# Designing a minibinder for a Budviciaceae DUF3630 family protein

How can a small helical protein grip a surface where acidic side chains lie among aromatic rings? Carboxylates are costly to take out of water, while rings offer nonpolar faces to cover. This site on a DUF3630 family protein from Budviciaceae presents both to a 69-residue minibinder.

Target sequence: MAKEIIVCGVSIKVKNSVSIYNQIASLNLDQSFSAIIDYLDEDLLQIEFNNGNIVDIGWYPSFDEQGAFIIHTISDNNWDQPHAKFTTRNSTDLITLLKQSITMASA

Starting binder: SLEELLKEIREEYAEIVKAKIKGLDYRRLKVQAKQSSLDRINAIPDPKLYREAVIRSYEIFDELYEKYQ

Backbone model:
Amino acid sequence: MAKEIIVCGVSIKVKNSVSIYNQIASLNLDQSFSAIIDYLDEDLLQIEFNNGNIVDIGWYPSFDEQGAFIIHTISDNNWDQPHAKFTTRNSTDLITLLKQSITMASA
Amino acid sequence: SLEELLKEIREEYAEIVKAKIKGLDYRRLKVQAKQSSLDRINAIPDPKLYREAVIRSYEIFDELYEKYQ
Repeated sequence: MAKEIIVCGVSIKVKNSVSIYNQIASLNLDQSFSAIIDYLDEDLLQIEFNNGNIVDIGWYPSFDEQGAFIIHTISDNNWDQPHAKFTTRNSTDLITLLKQSITMASA
Repeated sequence: SLEELLKEIREEYAEIVKAKIKGLDYRRLKVQAKQSSLDRINAIPDPKLYREAVIRSYEIFDELYEKYQ
């Protein structure tokens, strides 16, 4: 079953998820980071897939204007050695990397 | 009020942690707890109050996780 989520105004289809935690739909990335800093915490989006993989987006360090989005793809619950890890401060890159990560994790 | 919301959050997180702590790791348990409060926290219109609610909900979760593990 495919689900749709909204991320930065973009509808993204997610196949094979068993749970979706999504804070990021309310995030307006057209504004500067200083304008939205109170919304930039570590747990912005987390998708768990039926194969046990996880895609996670957070802003690190929390509430820090000099931080960045980190996208983790986690297998075997191994956060110390993620299957993939991407860092970006760019909203277009964030969407591209999220789509790639979902494809990778849902396979 | 924020204090009323946080009281509800503490009660809800306590139920989730007690029920699931033996079957889930910290990160998965935290996300399940946060899901129970997500809509109410996201409905907070003031950004500073939103941030305070997030921070205090994390503190509540960590207290409960330590208590029941």

All structures and binding effects here are computed, not measured. Each mutant is built on and compared with the working design, the best binder so far, and edits always refer to binder residues.

## 1. K34R + R51N

What happens when K34R + R51N alters helices 2 and 3 of the starting binder? Predicted affinity decreases sharply. Originally, K34 rests against target Y21, while R51 forms a salt bridge with target D38 and lies against target F63. The mutant has no reliable modelled placement and is discarded. Asparagine lacks arginine's reach and charge, a plausible cause, though K34R may contribute.

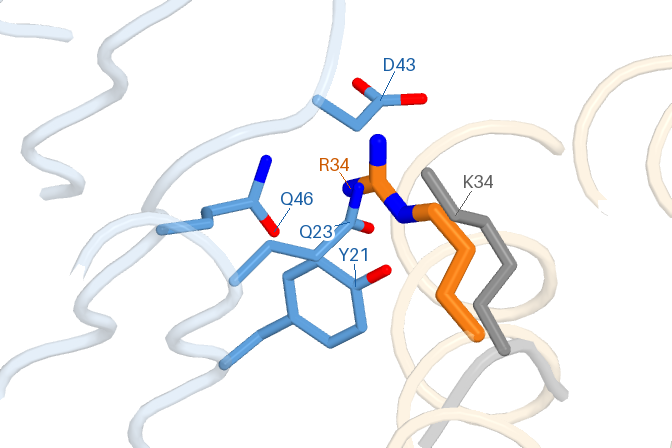
K34R overlaid on the earlier pose, with the old side chain gray, the new one orange, and target Y21, Q23, D43 and Q46 blue. Dashes in these pictures mark polar contacts in a single prediction; the text counts only contacts that most of the models share.

## 2. K30H + Y50M

How does the binder respond to K30H + Y50M? The pair is predicted to be very harmful and is dropped. K30, in helix 2, has no consistent partner, but Y50, in helix 3, hydrogen-bonds to target Q23 and covers target D38 and Y39. Methionine offers neither ring nor hydroxyl, which might explain why the mutant cannot be placed with confidence. Histidine could share the blame.

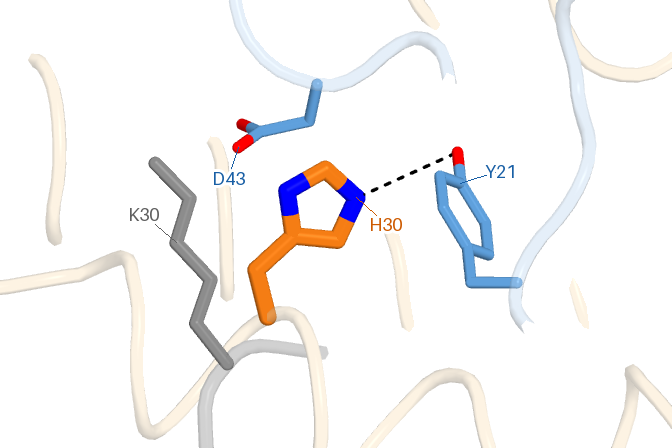
K30H, shown with target Y21 and D43.

## 3. R28N + Y50R

What if R28N + Y50R removes an arginine from helix 2 and adds one to helix 3? This is predicted to weaken binding greatly, so the starting binder stays. R28 pairs with target E48 and leans on target I54, whereas N28 only grazes target Q46 and I54. R50 retains target Y39 but gives up the hydrogen bond to target Q23. New packing between binder V54 and target F63 apparently cannot offset such losses.

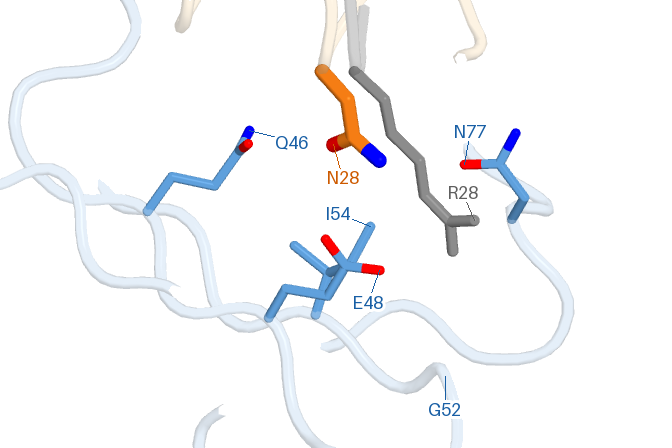
R28N among target Q46, E48, G52, I54 and N77.

## 4. Y50I + I55Y

Does it matter if Y50I + I55Y swaps two side chains along helix 3? The swap is predicted to destabilize the complex severely and is rejected. No dependable binding arrangement emerges. Isoleucine cannot reproduce Y50's hydrogen bond to target Q23, and tyrosine may be too bulky where I55 meets target F63. Either could be responsible.

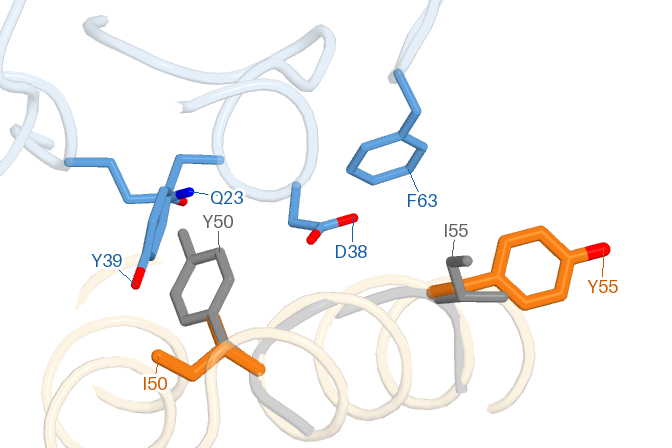
Y50I + I55Y overlaid on the earlier pose, with target Q23, D38, Y39 and F63.

## 5. R27V + K48A

What follows when R27V + K48A trims basic residues in helices 2 and 3? Predicted affinity decreases, and neither edit is kept. V27 still touches target W79, and A48, like K48, only brushes target D38. Binder K30 even gains a salt bridge to target D43, and binder N42 a hydrogen bond to target Q23. These contacts do not explain the decline, though reduced positive charge near an acidic surface might.

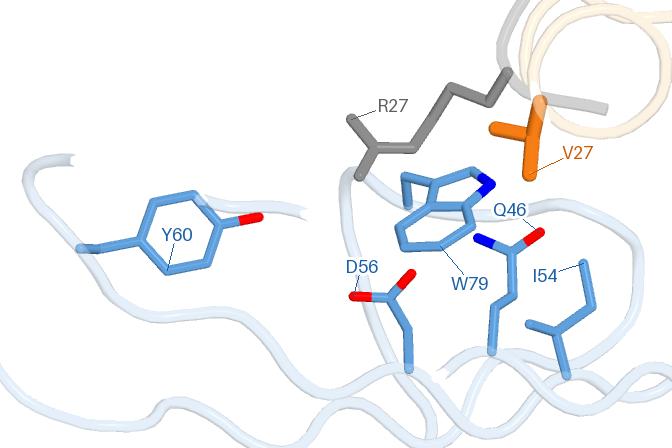
R27V with target Q46, I54, D56, Y60 and W79.

## 6. V31T + P45V

How does V31T + P45V, in helix 2 and the following loop, fare? It is predicted to be highly harmful and is set aside, with no convincing bound position. V31 nestles against target Y21 and Q46, while P45 scarcely reaches target Y39. Threonine may put a hydroxyl where nonpolar packing is preferred, or losing proline may loosen the loop.

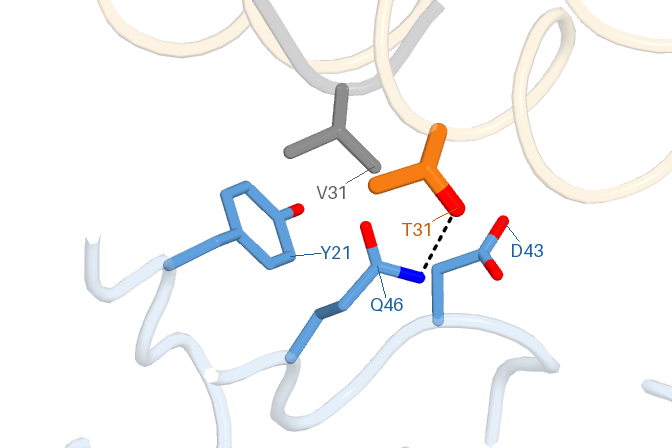
V31T beside target Y21, D43 and Q46.

## 7. K34A + R51H

What does K34A + R51H do? It is predicted to weaken binding drastically, leaving the working design unchanged. The mutant's placement is uncertain. Alanine removes most of the chain that meets target Y21, and histidine, short and usually neutral, seems a poor substitute for R51 opposite target D38. As in mutant 1, the two positions change together and cannot be judged separately.

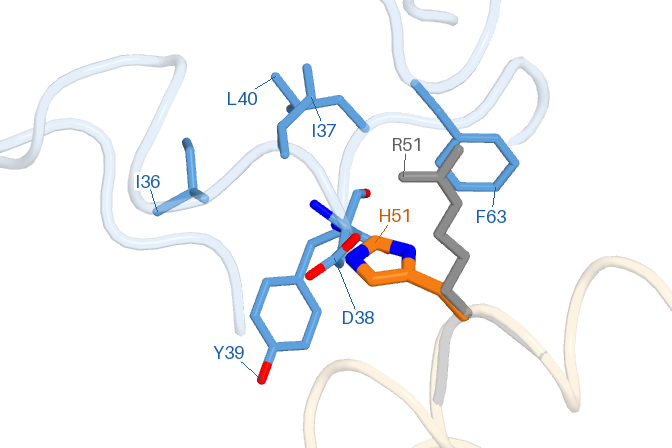
R51H overlaid on the earlier pose, with target I36, I37, D38, Y39, L40 and F63.

## 8. R27K + Y50R

What is the effect of R27K + Y50R? Predicted affinity increases, and this mutant becomes the working design. Like R27, K27 lies against target W79, but it also forms salt bridges with target D43 and D56 and a hydrogen bond with target Y60. Lysine's compact charged tip seems to suit this spot. Nearby, binder D25 shifts its hydrogen bond from target N77 to W79, and binder R28 picks up target N77.

R50 keeps only target Y39 of tyrosine's former partners. The contacts therefore point toward K27 as the source of the gain, although it is not tested alone.

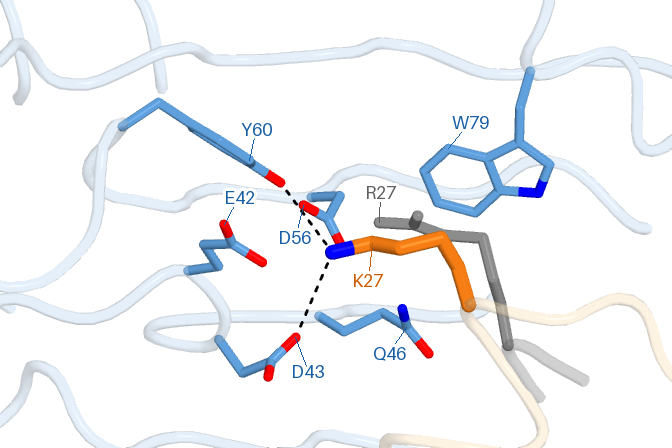
R27K with target E42, D43, Q46, D56, Y60 and W79.

## 9. L38R + K48E + Y58L

How does the new working design take L38R + K48E + Y58L? The combination is predicted to destabilize the complex greatly and is discarded. In helix 2, R38 keeps leucine's contact with target Q23 but loses target Y21. In helix 3, K48 now pairs with target D38, and Y58 hydrogen-bonds to target D41 and D43; neither replacement holds a partner. Glutamate probably repels target D38, and leucine has no polar group to offer the acids.

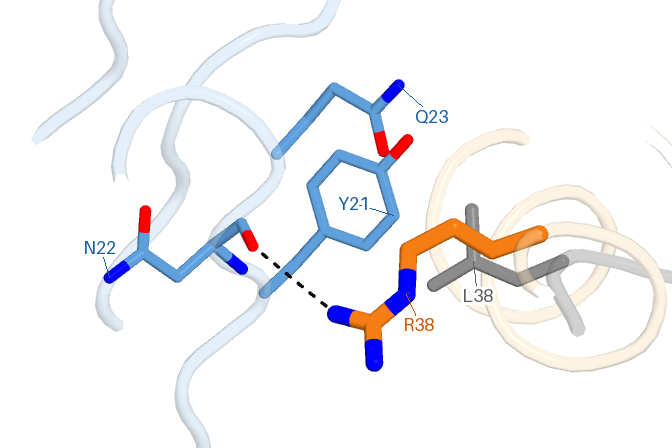
L38R near target Y21, N22 and Q23.

## 10. V31H + K34V + K48N

Where does V31H + K34V + K48N lead? Predicted affinity decreases steeply, no trustworthy complex emerges, and the edits are dropped. Histidine may crowd the space V31 fills against target Y21 and Q46. The other edits remove charges that the working design uses, since K34 now pairs with target D41 and D43, and K48 with target D38.

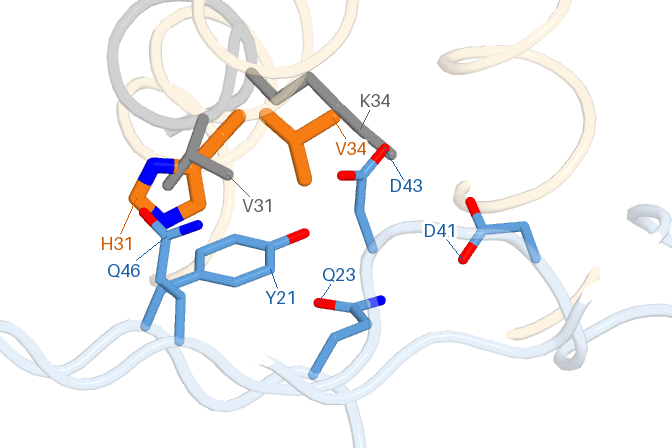
V31H + K34V with target Y21, Q23, D41, D43 and Q46.

## 11. D25Y + R51S + V54H

What comes of D25Y + R51S + V54H, spanning a loop and helix 3? The set is predicted to be very harmful and is not retained. In the working design, D25 hydrogen-bonds to target W79, R51 pairs with target D38, and R51 and V54 contact target F63. The mutant cannot be positioned reliably, perhaps because separate parts of the interface are disturbed at once.

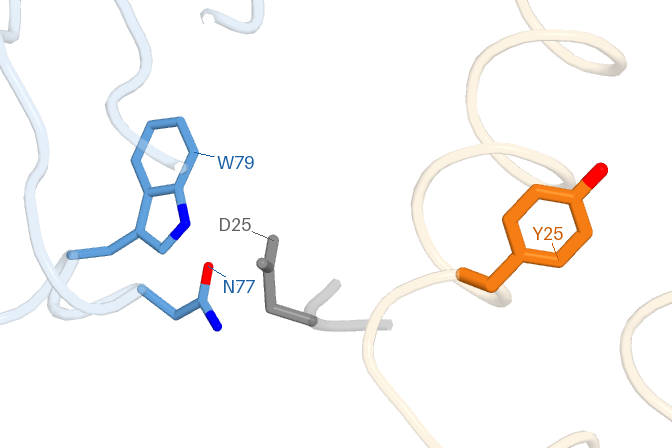
D25Y overlaid on the earlier pose, with target N77 and W79.

## 12. K30R + V54I

What do the conservative edits K30R + V54I change? They are predicted to strengthen binding, and both enter the working design. R30 preserves lysine's salt bridges to target E42 and D43, though not its packing against D43. Binder I54 keeps valine's contact with target F63 and also reaches target D41. Its extra carbon may fill a gap, but the gain belongs to the pair.

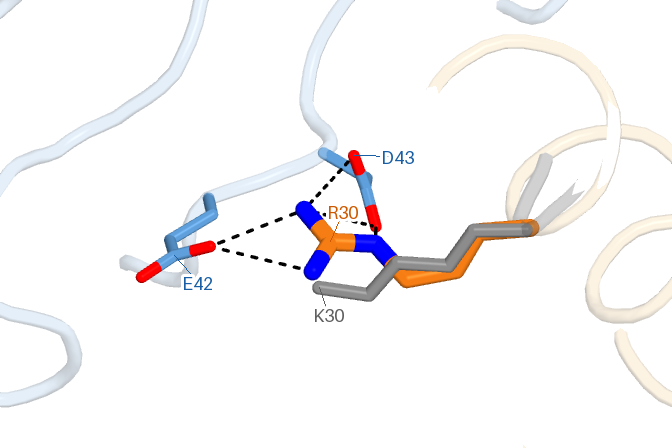
K30R beside target E42 and D43.

## 13. R30K + Y58F

What if R30K + Y58F restores a lysine and removes a hydroxyl? This is predicted to be harmful, so R30 and Y58 stay. K30 maintains the salt bridges to target E42 and D43. F58, however, loses tyrosine's hydrogen bond to target D43 and its packing against target D41 and D43. Together with Y58L in mutant 9, this suggests that position 58 needs a polar tip to engage these acids.

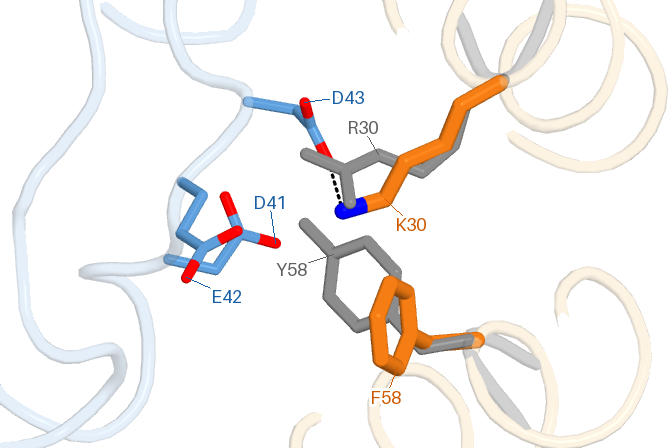
R30K + Y58F with target D41, E42 and D43.

## 14. Q35L + R50Y

How does Q35L + R50Y compare with the working design? It is predicted to be harmless but brings no clear gain and is not adopted. In helix 2, L35 meets target Y21 as glutamine does. Y50 keeps target Y39 and recovers the hydrogen bond to target Q23. Position 50 thus seems to accept tyrosine or arginine, each with a flat group suited to an aromatic neighbour.

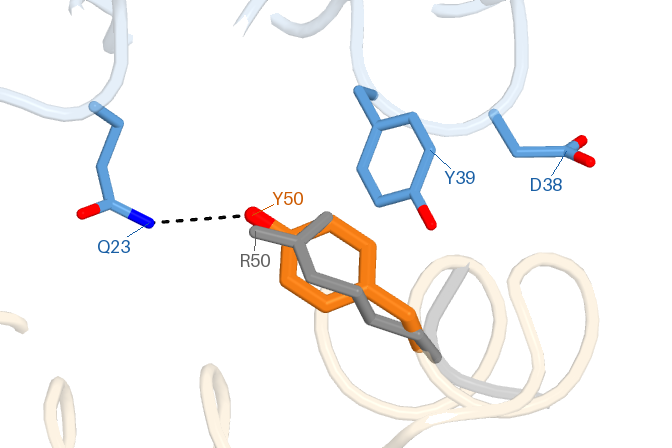
R50Y with target Q23, D38 and Y39.

## 15. K27H + I55E

What results from K27H + I55E? The pair is predicted to weaken binding substantially and is rejected. H27 still touches target W79 and makes a hydrogen bond to target D43 and a backbone hydrogen bond with target Q46, but lysine's salt bridges disappear. E55 remains against target F63, setting a carboxylate beside a nonpolar ring. Both edits make the binder more negative, which probably suits this acidic site poorly.

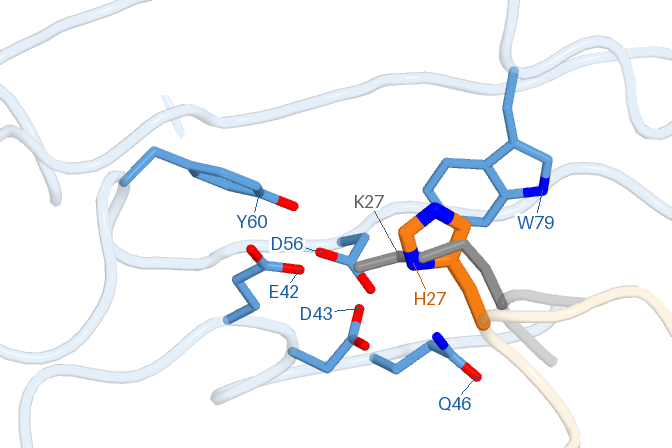
K27H among target E42, D43, Q46, D56, Y60 and W79.

## 16. K34R + Q35N

How does helix 2 respond to K34R + Q35N? Predicted affinity is essentially unchanged, and the working design stands. R34 keeps the salt bridges to target D41 and D43 and hydrogen-bonds to target Y21, which N35 also touches. Packing is lost between binder L38 and target Y21, and between binder I54 and target D41. Tolerance of K34R here casts suspicion on R51N in mutant 1, although the background differs.

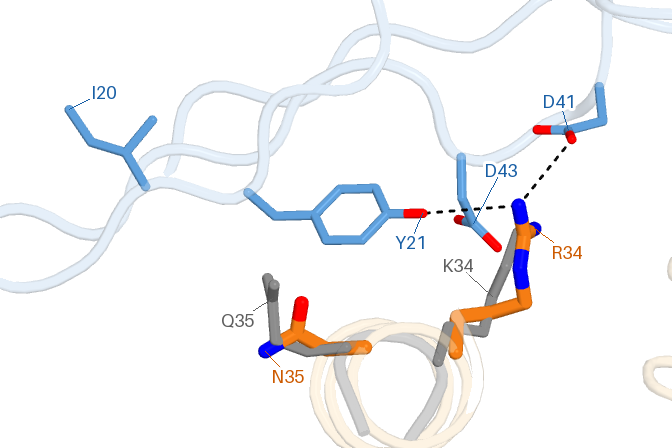
K34R + Q35N with target I20, Y21, D41 and D43.

## 17. K34M + L38I + Y58K

What happens with K34M + L38I + Y58K? The combination is predicted to stabilize the complex and becomes the working design. M34 stays against target Y21 but surrenders the salt bridges to target D41 and D43. K58 takes them over from helix 3, replacing tyrosine's hydrogen bond with charge pairing. I38 retains leucine's contacts with target Y21 and Q23. The edits may divide the work more effectively, with methionine covering the ring and lysine serving the acids, but none is isolated.

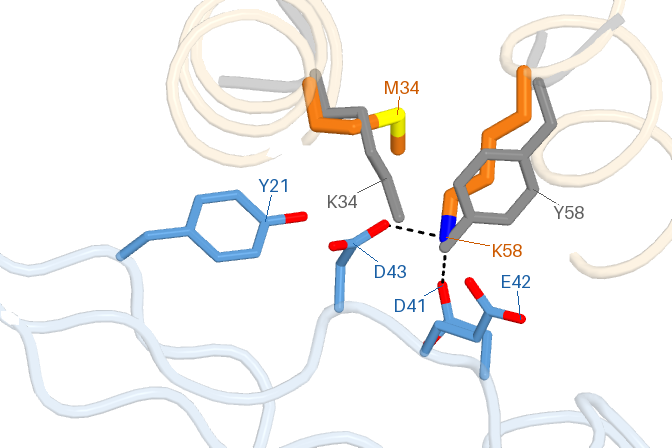
Y58K + K34M with target Y21, D41, E42 and D43.

## What this target wants from a binder

The best design overall is mutant 17, carrying R27K + K30R + K34M + L38I + Y50R + V54I + Y58K. Its predicted affinity is far higher than that of the starting binder, and its interface is modelled with confidence.

Final binder: SLEELLKEIREEYAEIVKAKIKGLDYKRLRVQAMQSSIDRINAIPDPKLRREAIIRSKEIFDELYEKYQ

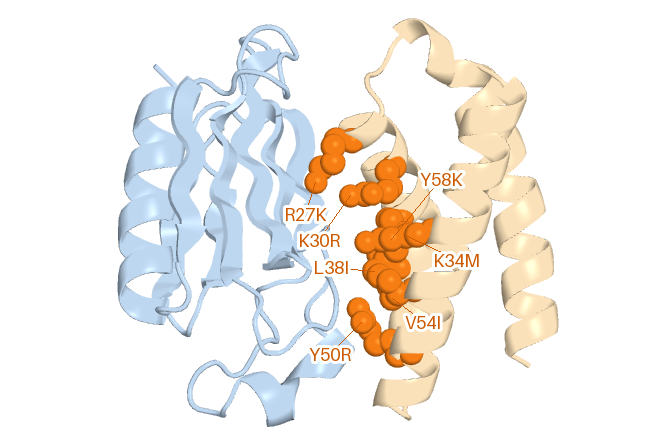
The whole final complex, with the target pale blue, the binder pale orange, and side chains that differ from the start as orange spheres.

The predictions favor long, positive side chains facing the target's acids. Binder K27, R30 and K58 converge on target D43 and also reach target D56, E42 and D41, respectively. Binder R28 pairs with target E48, and binder K48 and R51 with target D38. Shape appears to matter as well as charge, since lysine at position 27 makes salt bridges that arginine does not.

Around the rings, the predictions favor mostly nonpolar packing: binder V31, M34 and I38 against target Y21, and binder I54 and I55 against target F63. Binder D25 and K27 meet target W79, while binder P47 and R50 meet target Y39. There appears to be latitude at position 35, for glutamine, leucine or asparagine, and at position 50, for arginine or tyrosine.

Because every mutant combines edits, warnings about single positions remain inferences. With that limit, the predictions argue against replacing binder R28 or R51 with shorter neutral residues, making position 31 polar, placing acids at 48 or 55, removing the charge at 27, or leaving a purely nonpolar side chain at 58.